Substitutions in a nanobody directed at an NYN domain-containing protein

The target is an NYN domain-containing protein from Alphaproteobacteria, or possibly one domain of it: MRDRLAVFIDGANLYASAKALGFQIDYSRLLEYFRTQGALVRALYYTGVQTDADNYTPLQRLIDYLAYNGYSVVTKPAKEFTAPDGQVRTKGNMDVDLAVDMMEMASGLDHIILMSGDGDFRPLVASVQRKGVRVTVISSRDVLADELRRQADAYVGIEDLRAVIGRG

The starting nanobody, numbered sequentially rather than by an antibody scheme, is: QVQLQESGGGLVQPGGSLRLSCAASGSIFGLPEMGWYRQVPGKERELVATITVLGSTNFADSARGRFTISRGNAKNTVYLQMNNLKPEDTAVYYCWSRSAIGGLTETWGQGTQVTVSS

Predicted starting complex, target first:
Amino acid sequence: MRDRLAVFIDGANLYASAKALGFQIDYSRLLEYFRTQGALVRALYYTGVQTDADNYTPLQRLIDYLAYNGYSVVTKPAKEFTAPDGQVRTKGNMDVDLAVDMMEMASGLDHIILMSGDGDFRPLVASVQRKGVRVTVISSRDVLADELRRQADAYVGIEDLRAVIGRG
Amino acid sequence: QVQLQESGGGLVQPGGSLRLSCAASGSIFGLPEMGWYRQVPGKERELVATITVLGSTNFADSARGRFTISRGNAKNTVYLQMNNLKPEDTAVYYCWSRSAIGGLTETWGQGTQVTVSS
């Protein structure tokens, strides 16, 4: 019997990491990669979304694709604000939503993959580890917080997965 | 931590065939990439072929069309089928893997001799 695996994807972190590394992710290949790592229970993708109905954005196309292709997409409305430099930016933090789901699911899992380099997840990782769950963190080296790397049972660089999950 | 063990080398006549095998062991499963390099004494190691955990392959020009690469069902064994062997294929063949744990770490086997001679 293979390990029961769930994957929790911090969408903004993953998008930024792939963009910084200069390649596009093939999300179908990414899902198949997860299936080589265990008995995949769920792959969850977390992202804030704009509520503006005037535009069909690249993010909305990605969300639709993921929803039809084996991912559970979890969204929250993002709020716009004007930064001190005068630029309009958006804020939509999914960390709490991800953490609640992970904590609730942990008792049914043997292995969790967290796709984020955000150090704020260190206490979450520690908590699910105390429940007997193995945690692999997947992120780019440049954005990975040291405390998260030290906490995880294993670390995989997105750079090392380029041949597996990258668009040709 | 990952250990690679090759088998299948030996002596073969020109035009012949050999099948090399490599088994990965250790605490890792589903290595992202595995493959084969070769080295002639006094020269640098050169790529022969690689295969990803999802089955995508890459071949050096010298191997394309004559060699094939495959992975076993458990994804921790890789095979190199070498056909129409030529004397210039004589080399030590090394199994290679890219470890996904801890960054861009490569692992090498101890090598197996392939000799193509009449």

All structures and binding effects described here are computed, not measured, and may be mistaken.

Under V53A, in CDR2, the predicted affinity of the binder falls sharply. In the starting design, which serves as the first reference, V53 rests against target residues T36 and V164. The alanine variant has no reliably modelled binding mode, so its contacts cannot be read. Removing two methyl groups plausibly leaves this patch underfilled, and valine is kept.

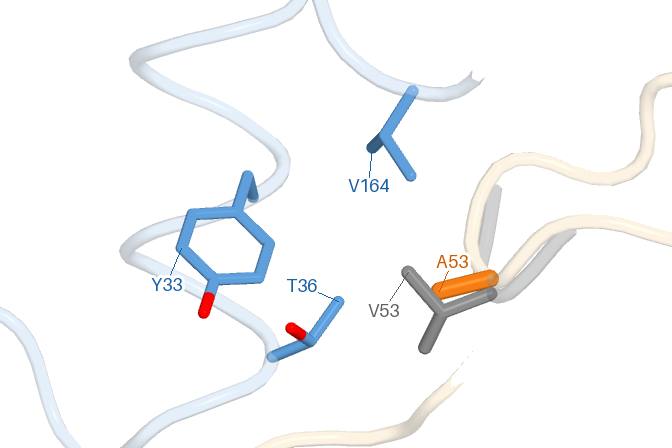
V53A is laid onto the reference pose near target Y33, T36 and V164, with the old side chain in gray, the new one in orange and target residues in blue. Here and below, any dashes link polar atoms that lie close in one sampled model; the description keeps to bonds found in a majority of the models.

Binding with L104I, in CDR3, is predicted to hold about level. Binder L104 lies against target D160 and hydrogen bonds to it through the backbone, whereas isoleucine only grazes target R141 and D160. The exact fit of leucine thus seems dispensable in this design, but the exchange brings no gain and is not adopted.

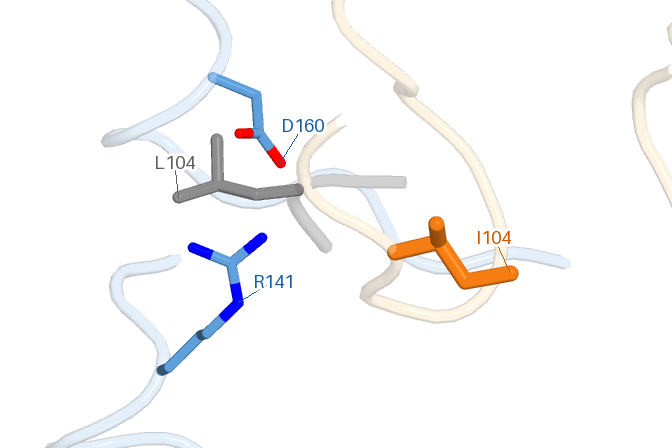
L104I is shown with target R141 and D160.

For the binder in complex with the target, G102L is predicted to be an affinity-reducing change. G102, in CDR3, forms a backbone-to-backbone hydrogen bond with Y155 on a target strand. The leucine variant cannot be placed with confidence. Its branched aliphatic side chain may hinder the close approach that such pairing requires, and glycine stays.

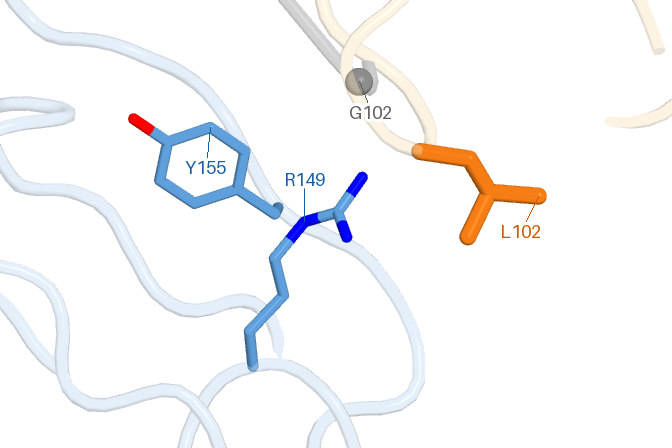
G102L is shown with target R149 and Y155.

The expected effect of V53Y on affinity is strongly detrimental. Valine's packing against target T36 and V164 gives way to an uncertain complex. Since the smaller alanine also fares badly, the likely requirement is a side chain of the proper size, with tyrosine too bulky for the space beside the target helices.

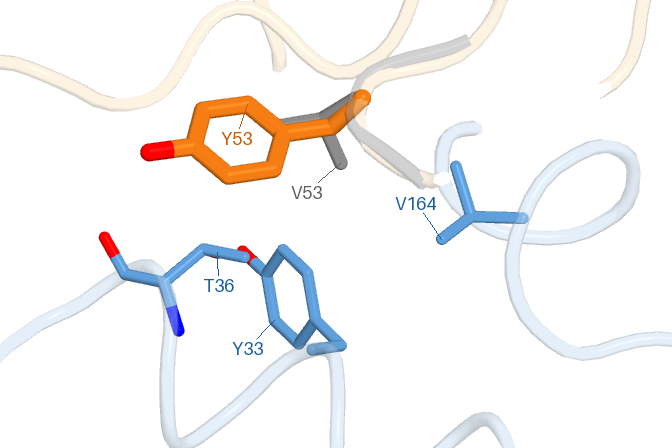
V53Y is laid onto the reference pose beside target Y33, T36 and V164.

Under L54K+L104V, modelled affinity drops steeply. In the reference, binder L54 lies against target R29, E32 and V164, and binder L104 against target D160; the variant yields no dependable arrangement. Lysine would bring a positive charge near target R29 as well as E32, and valine shortens the CDR3 side chain, but their contributions cannot be separated. Neither is retained.

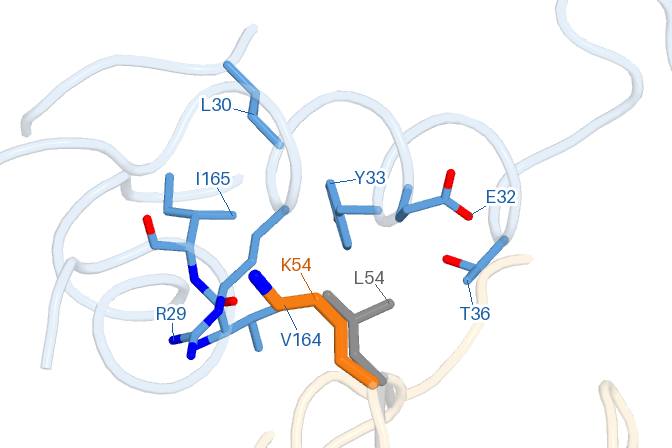
L54K is laid onto the reference pose among target R29, E32, Y33, T36 and V164.

Binding with G103L+L104R is predicted to worsen greatly. Binder G103 sits at the edge of target R141, Y155 and D160, next to the contact made by L104, and the variant's position on the target is unresolved. Although arginine might be expected to pair with target D160, any such benefit could be outweighed by repulsion from target R141 or by the loss of a flexible glycine. The reference is unchanged.

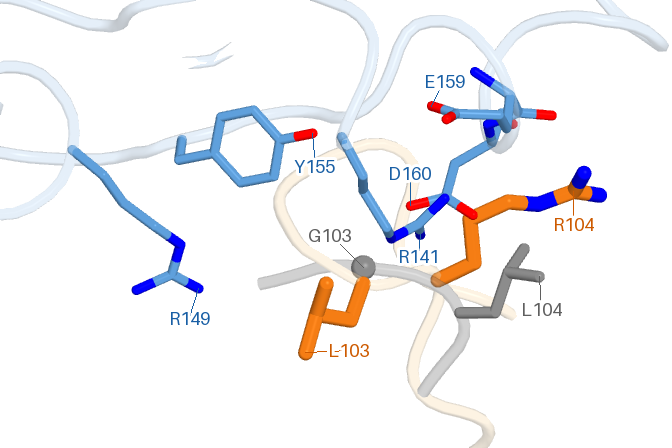
G103L+L104R is laid onto the reference pose near target R141, Y155 and D160.

The I28T variant, in CDR1, is computed to be affinity-enhancing. Binder I28 has no persistent contact with the target, and threonine only brushes target R134. A smaller, polar residue may suit this peripheral site or alter the shape of the loop, but so light a contact does not explain the gain. I28T is carried forward in the new reference.

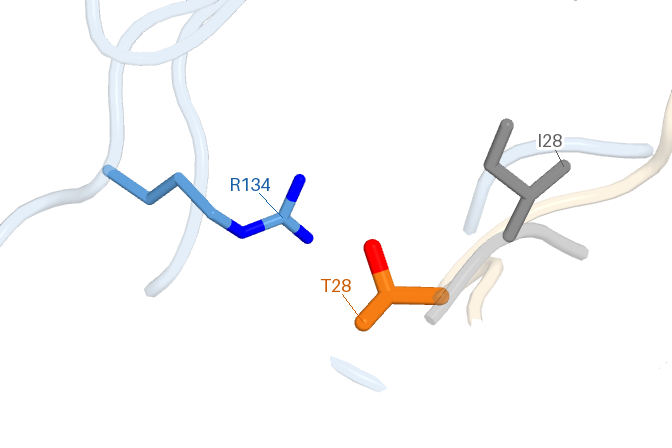
I28T is shown with target R134.

The predicted effect of E33A on affinity is severely detrimental. Binder E33, in CDR1, lies against target A163, and with alanine no trustworthy pose emerges. The loss is large for so modest a contact, which suggests that glutamate may also support the binder's own loop arrangement. It remains in place.

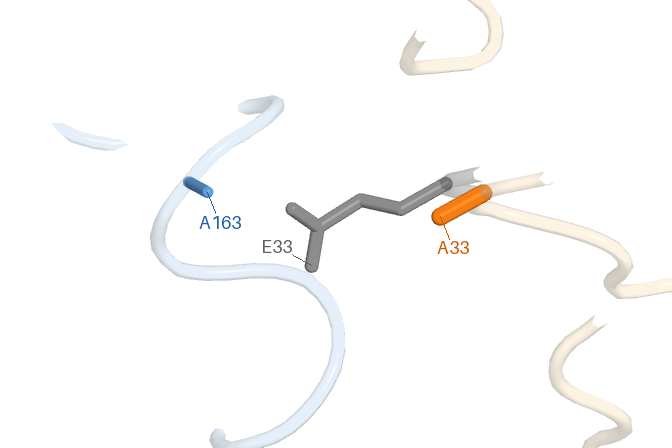
E33A is shown with target A163.

Under N58D, in CDR2, predicted affinity moves downward. Neither asparagine nor aspartate keeps a stable contact with the target, so the interface offers no direct explanation. The added negative charge is not carried forward.

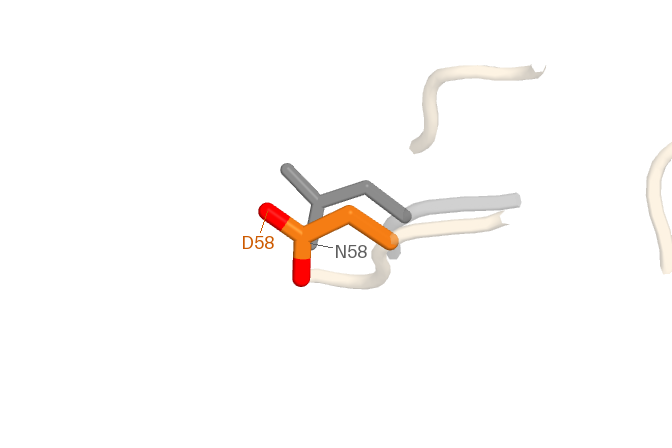
N58D is shown with no target residue near enough to be drawn.

Binding with G102H is expected to stay much the same. In the current reference, binder G102 makes only light contact with target Y155, while histidine both lies against that tyrosine and forms a backbone-to-backbone hydrogen bond with it. The position can evidently accept a side chain, perhaps a flat, polar ring more readily than leucine. The added contacts bring no clear advantage, however, and glycine is retained.

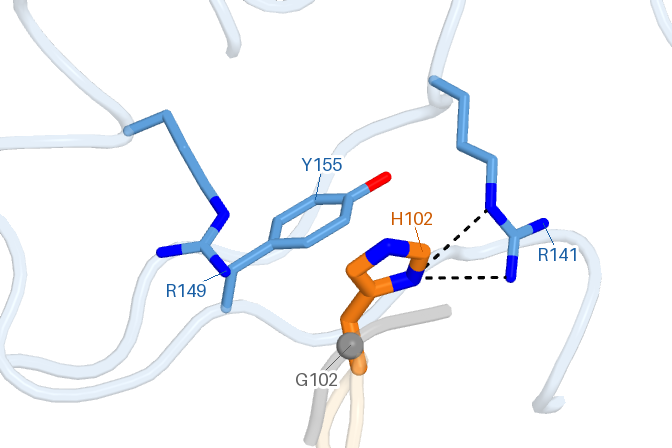
G102H is shown with target R141, R149 and Y155.

In the modelled complex, P32I is a strongly affinity-enhancing change. Binder P32, in CDR1, contacts target L161, whereas isoleucine settles against target Y33 and V164, an aromatic and aliphatic pair well suited to a branched hydrophobic side chain. The neighbouring binder backbone also gains hydrogen bonds, from G30 to target Y33 and from L31 to target Y33 and Q37.

At the same time, binder E33 and T52 lose their contacts with target A163, and binder R98 loses its contact with target D160. A reasonable inference is that removing the proline ring frees CDR1 to lie along the target helix, and that this rearrangement is worth more than the contacts given up. P32I joins I28T in the reference.

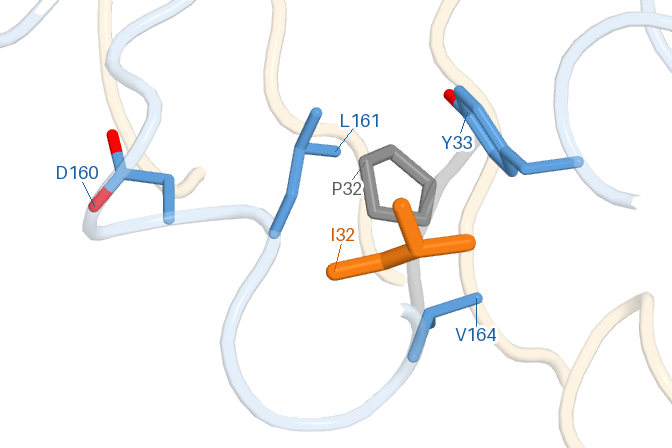
P32I is shown with target Y33, D160, L161 and V164.

The computed effect of L104F on affinity is detrimental. Leucine rests on target D160, but phenylalanine finds no lasting contact, and binder I32 also loses its packing against target Y33. The larger ring may shift the binder enough to disturb another loop, and leucine stays.

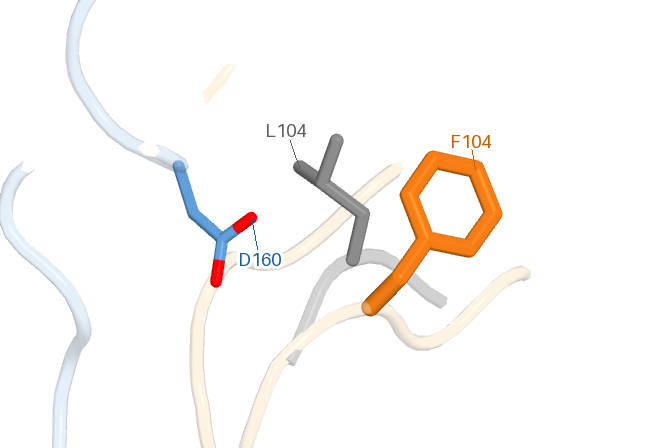
L104F is shown with target D160.

Under S56D+I101L, the predicted affinity of the binder moves upward. In CDR2, S56 has no regular partner on the target, whereas aspartate forms a salt bridge with target R29. In CDR3, leucine at 101 skims target A154, Y155 and V156 just as isoleucine does, and the adjacent binder A100 gains a contact with target D160. The new charge pair is the most evident explanation, although this variant alone cannot apportion the gain. Both substitutions enter the reference.

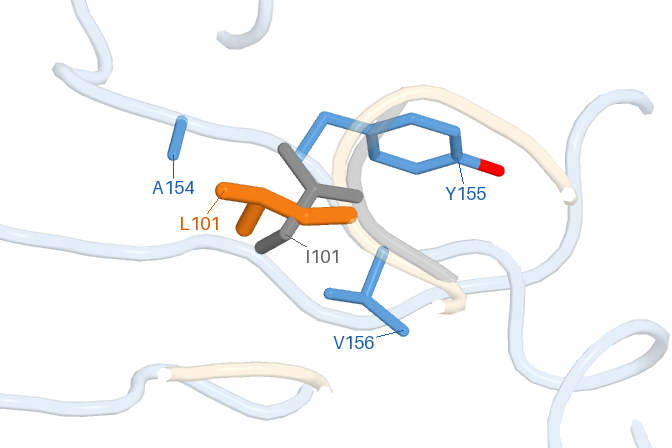
I101L is shown with target A154, Y155 and V156.

Binding with L104H is predicted to worsen. Histidine preserves leucine's contact with target D160 and adds a hydrogen bond to it, yet binder I32 again parts from target Y33. As with phenylalanine, a ring at 104 appears to carry a cost in CDR1, which the local hydrogen bond does not seem to repay. The variant is set aside.

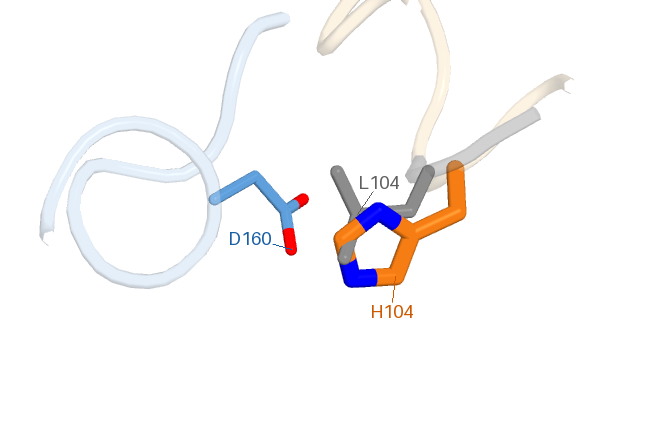
L104H is shown with target D160.

For the bound nanobody, D56Q is expected to reduce affinity. The salt bridge with target R29 is replaced by glancing contacts with target R29, A163 and V164. The backbone hydrogen bond from binder L31 to target Y33 disappears, as does the contact between binder A100 and target D160. Glutamine is polar but neutral and longer, so the result suggests that the charge and reach of aspartate matter here, and D56 is kept.

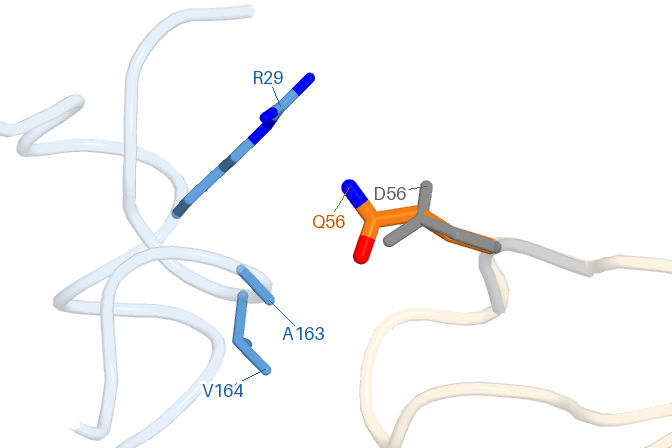
D56Q is shown with target R29, A163 and V164.

The modelled effect of V53S on affinity is highly detrimental. Binder V53 now sits against target Y33 and T36, and the serine variant has no well-defined pose. Serine is smaller and more polar, and probably cannot supply the same packing. Together with the alanine and tyrosine variants, this points to a need for a compact, branched, nonpolar residue, and valine remains.

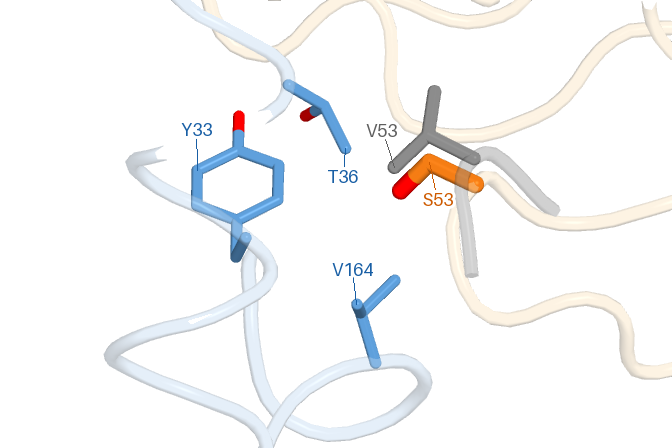
V53S is laid onto the reference pose beside target Y33, T36 and V164.

Under F29L+L54I, computed affinity declines. Binder F29 spreads across target Q37, H111, I113 and T136, whereas leucine only just reaches target Q37, T136 and A154. The backbone hydrogen bonds from binder G30 to target Y33, and from binder L31 to target Y33 and Q37, are lost as well. Isoleucine at 54 keeps the contacts with target R29, E32 and V164 and adds target Y33. This pattern suggests that the aromatic ring anchors CDR1, but neither substitution is tested alone, and neither is adopted.

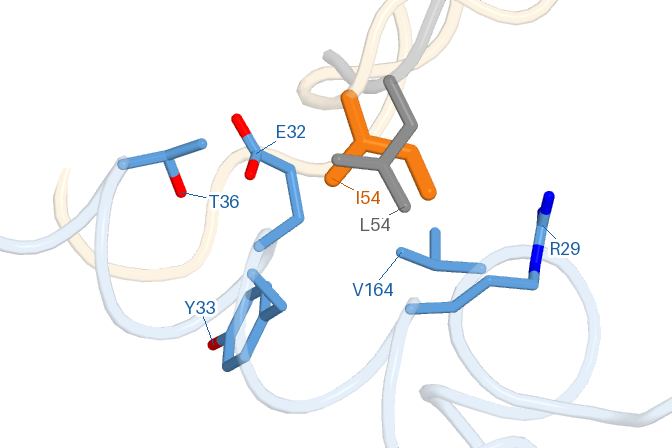
L54I is shown with target R29, E32, Y33, T36 and V164.

Binding with I32L+D56S is predicted to weaken. Leucine at 32 meets the same target residues as isoleucine, Y33 and V164, while serine at 56 gives up the salt bridge with target R29. Binder L31 loses its hydrogen bond to target Q37, and binder A100 its contact with target D160. The result agrees with D56Q in favoring aspartate, though the altered branching at 32 may also contribute. The reference stands.

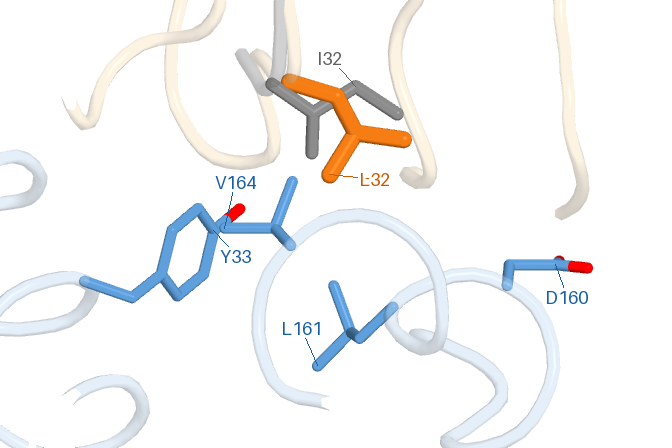
I32L is shown with target Y33, D160, L161 and V164.

The best design overall carries I28T+P32I+S56D+I101L. Its interface is modelled with confidence, and it is predicted to bind far better than the starting nanobody. Its sequence is: QVQLQESGGGLVQPGGSLRLSCAASGSTFGLIEMGWYRQVPGKERELVATITVLGDTNFADSARGRFTISRGNAKNTVYLQMNNLKPEDTAVYYCWSRSALGGLTETWGQGTQVTVSS

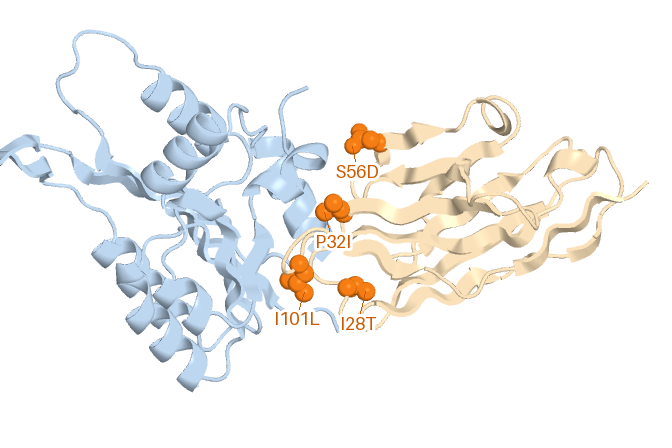
The whole final complex is shown with the target in pale blue, the binder in pale orange and the side chains of I28T, P32I, S56D and I101L as orange spheres.

Against this target, the predictions favor a CDR1 that lies closely along the helix bearing target Y33 and Q37. Isoleucine in place of proline at binder position 32 gives the largest predicted gain, packing against target Y33 and V164 while the backbone of binder G30 and L31 hydrogen bonds to the helix. Phenylalanine at 29 covers the patch around target H111, I113 and T136 and appears worth preserving. Threonine at 28 and glutamate at 33 are also favored, for reasons the contacts leave unclear.

In CDR2, the predictions favor valine at 53 against target Y33 and T36, an aliphatic residue such as leucine at 54 against target R29, E32 and V164, and aspartate at 56 opposite target R29. In CDR3, they favor A100 and L104 beside target D160, and a residue at 102 whose backbone can pair with target Y155. Histidine at 102 and isoleucine at 104 are tolerated in the designs where they are tried.

The substitutions to avoid, on the same computed evidence, are smaller or much larger residues at binder position 53, alanine at 33, aspartate at 58, leucine at 102 and rings at 104. Positive charges at 54 and 104 are suspect, although each is seen only alongside another substitution. More generally, the predictions favor closely fitted nonpolar side chains and a well-placed charge pair, and disfavor new local contacts that come at the expense of CDR1's fit against the target helix.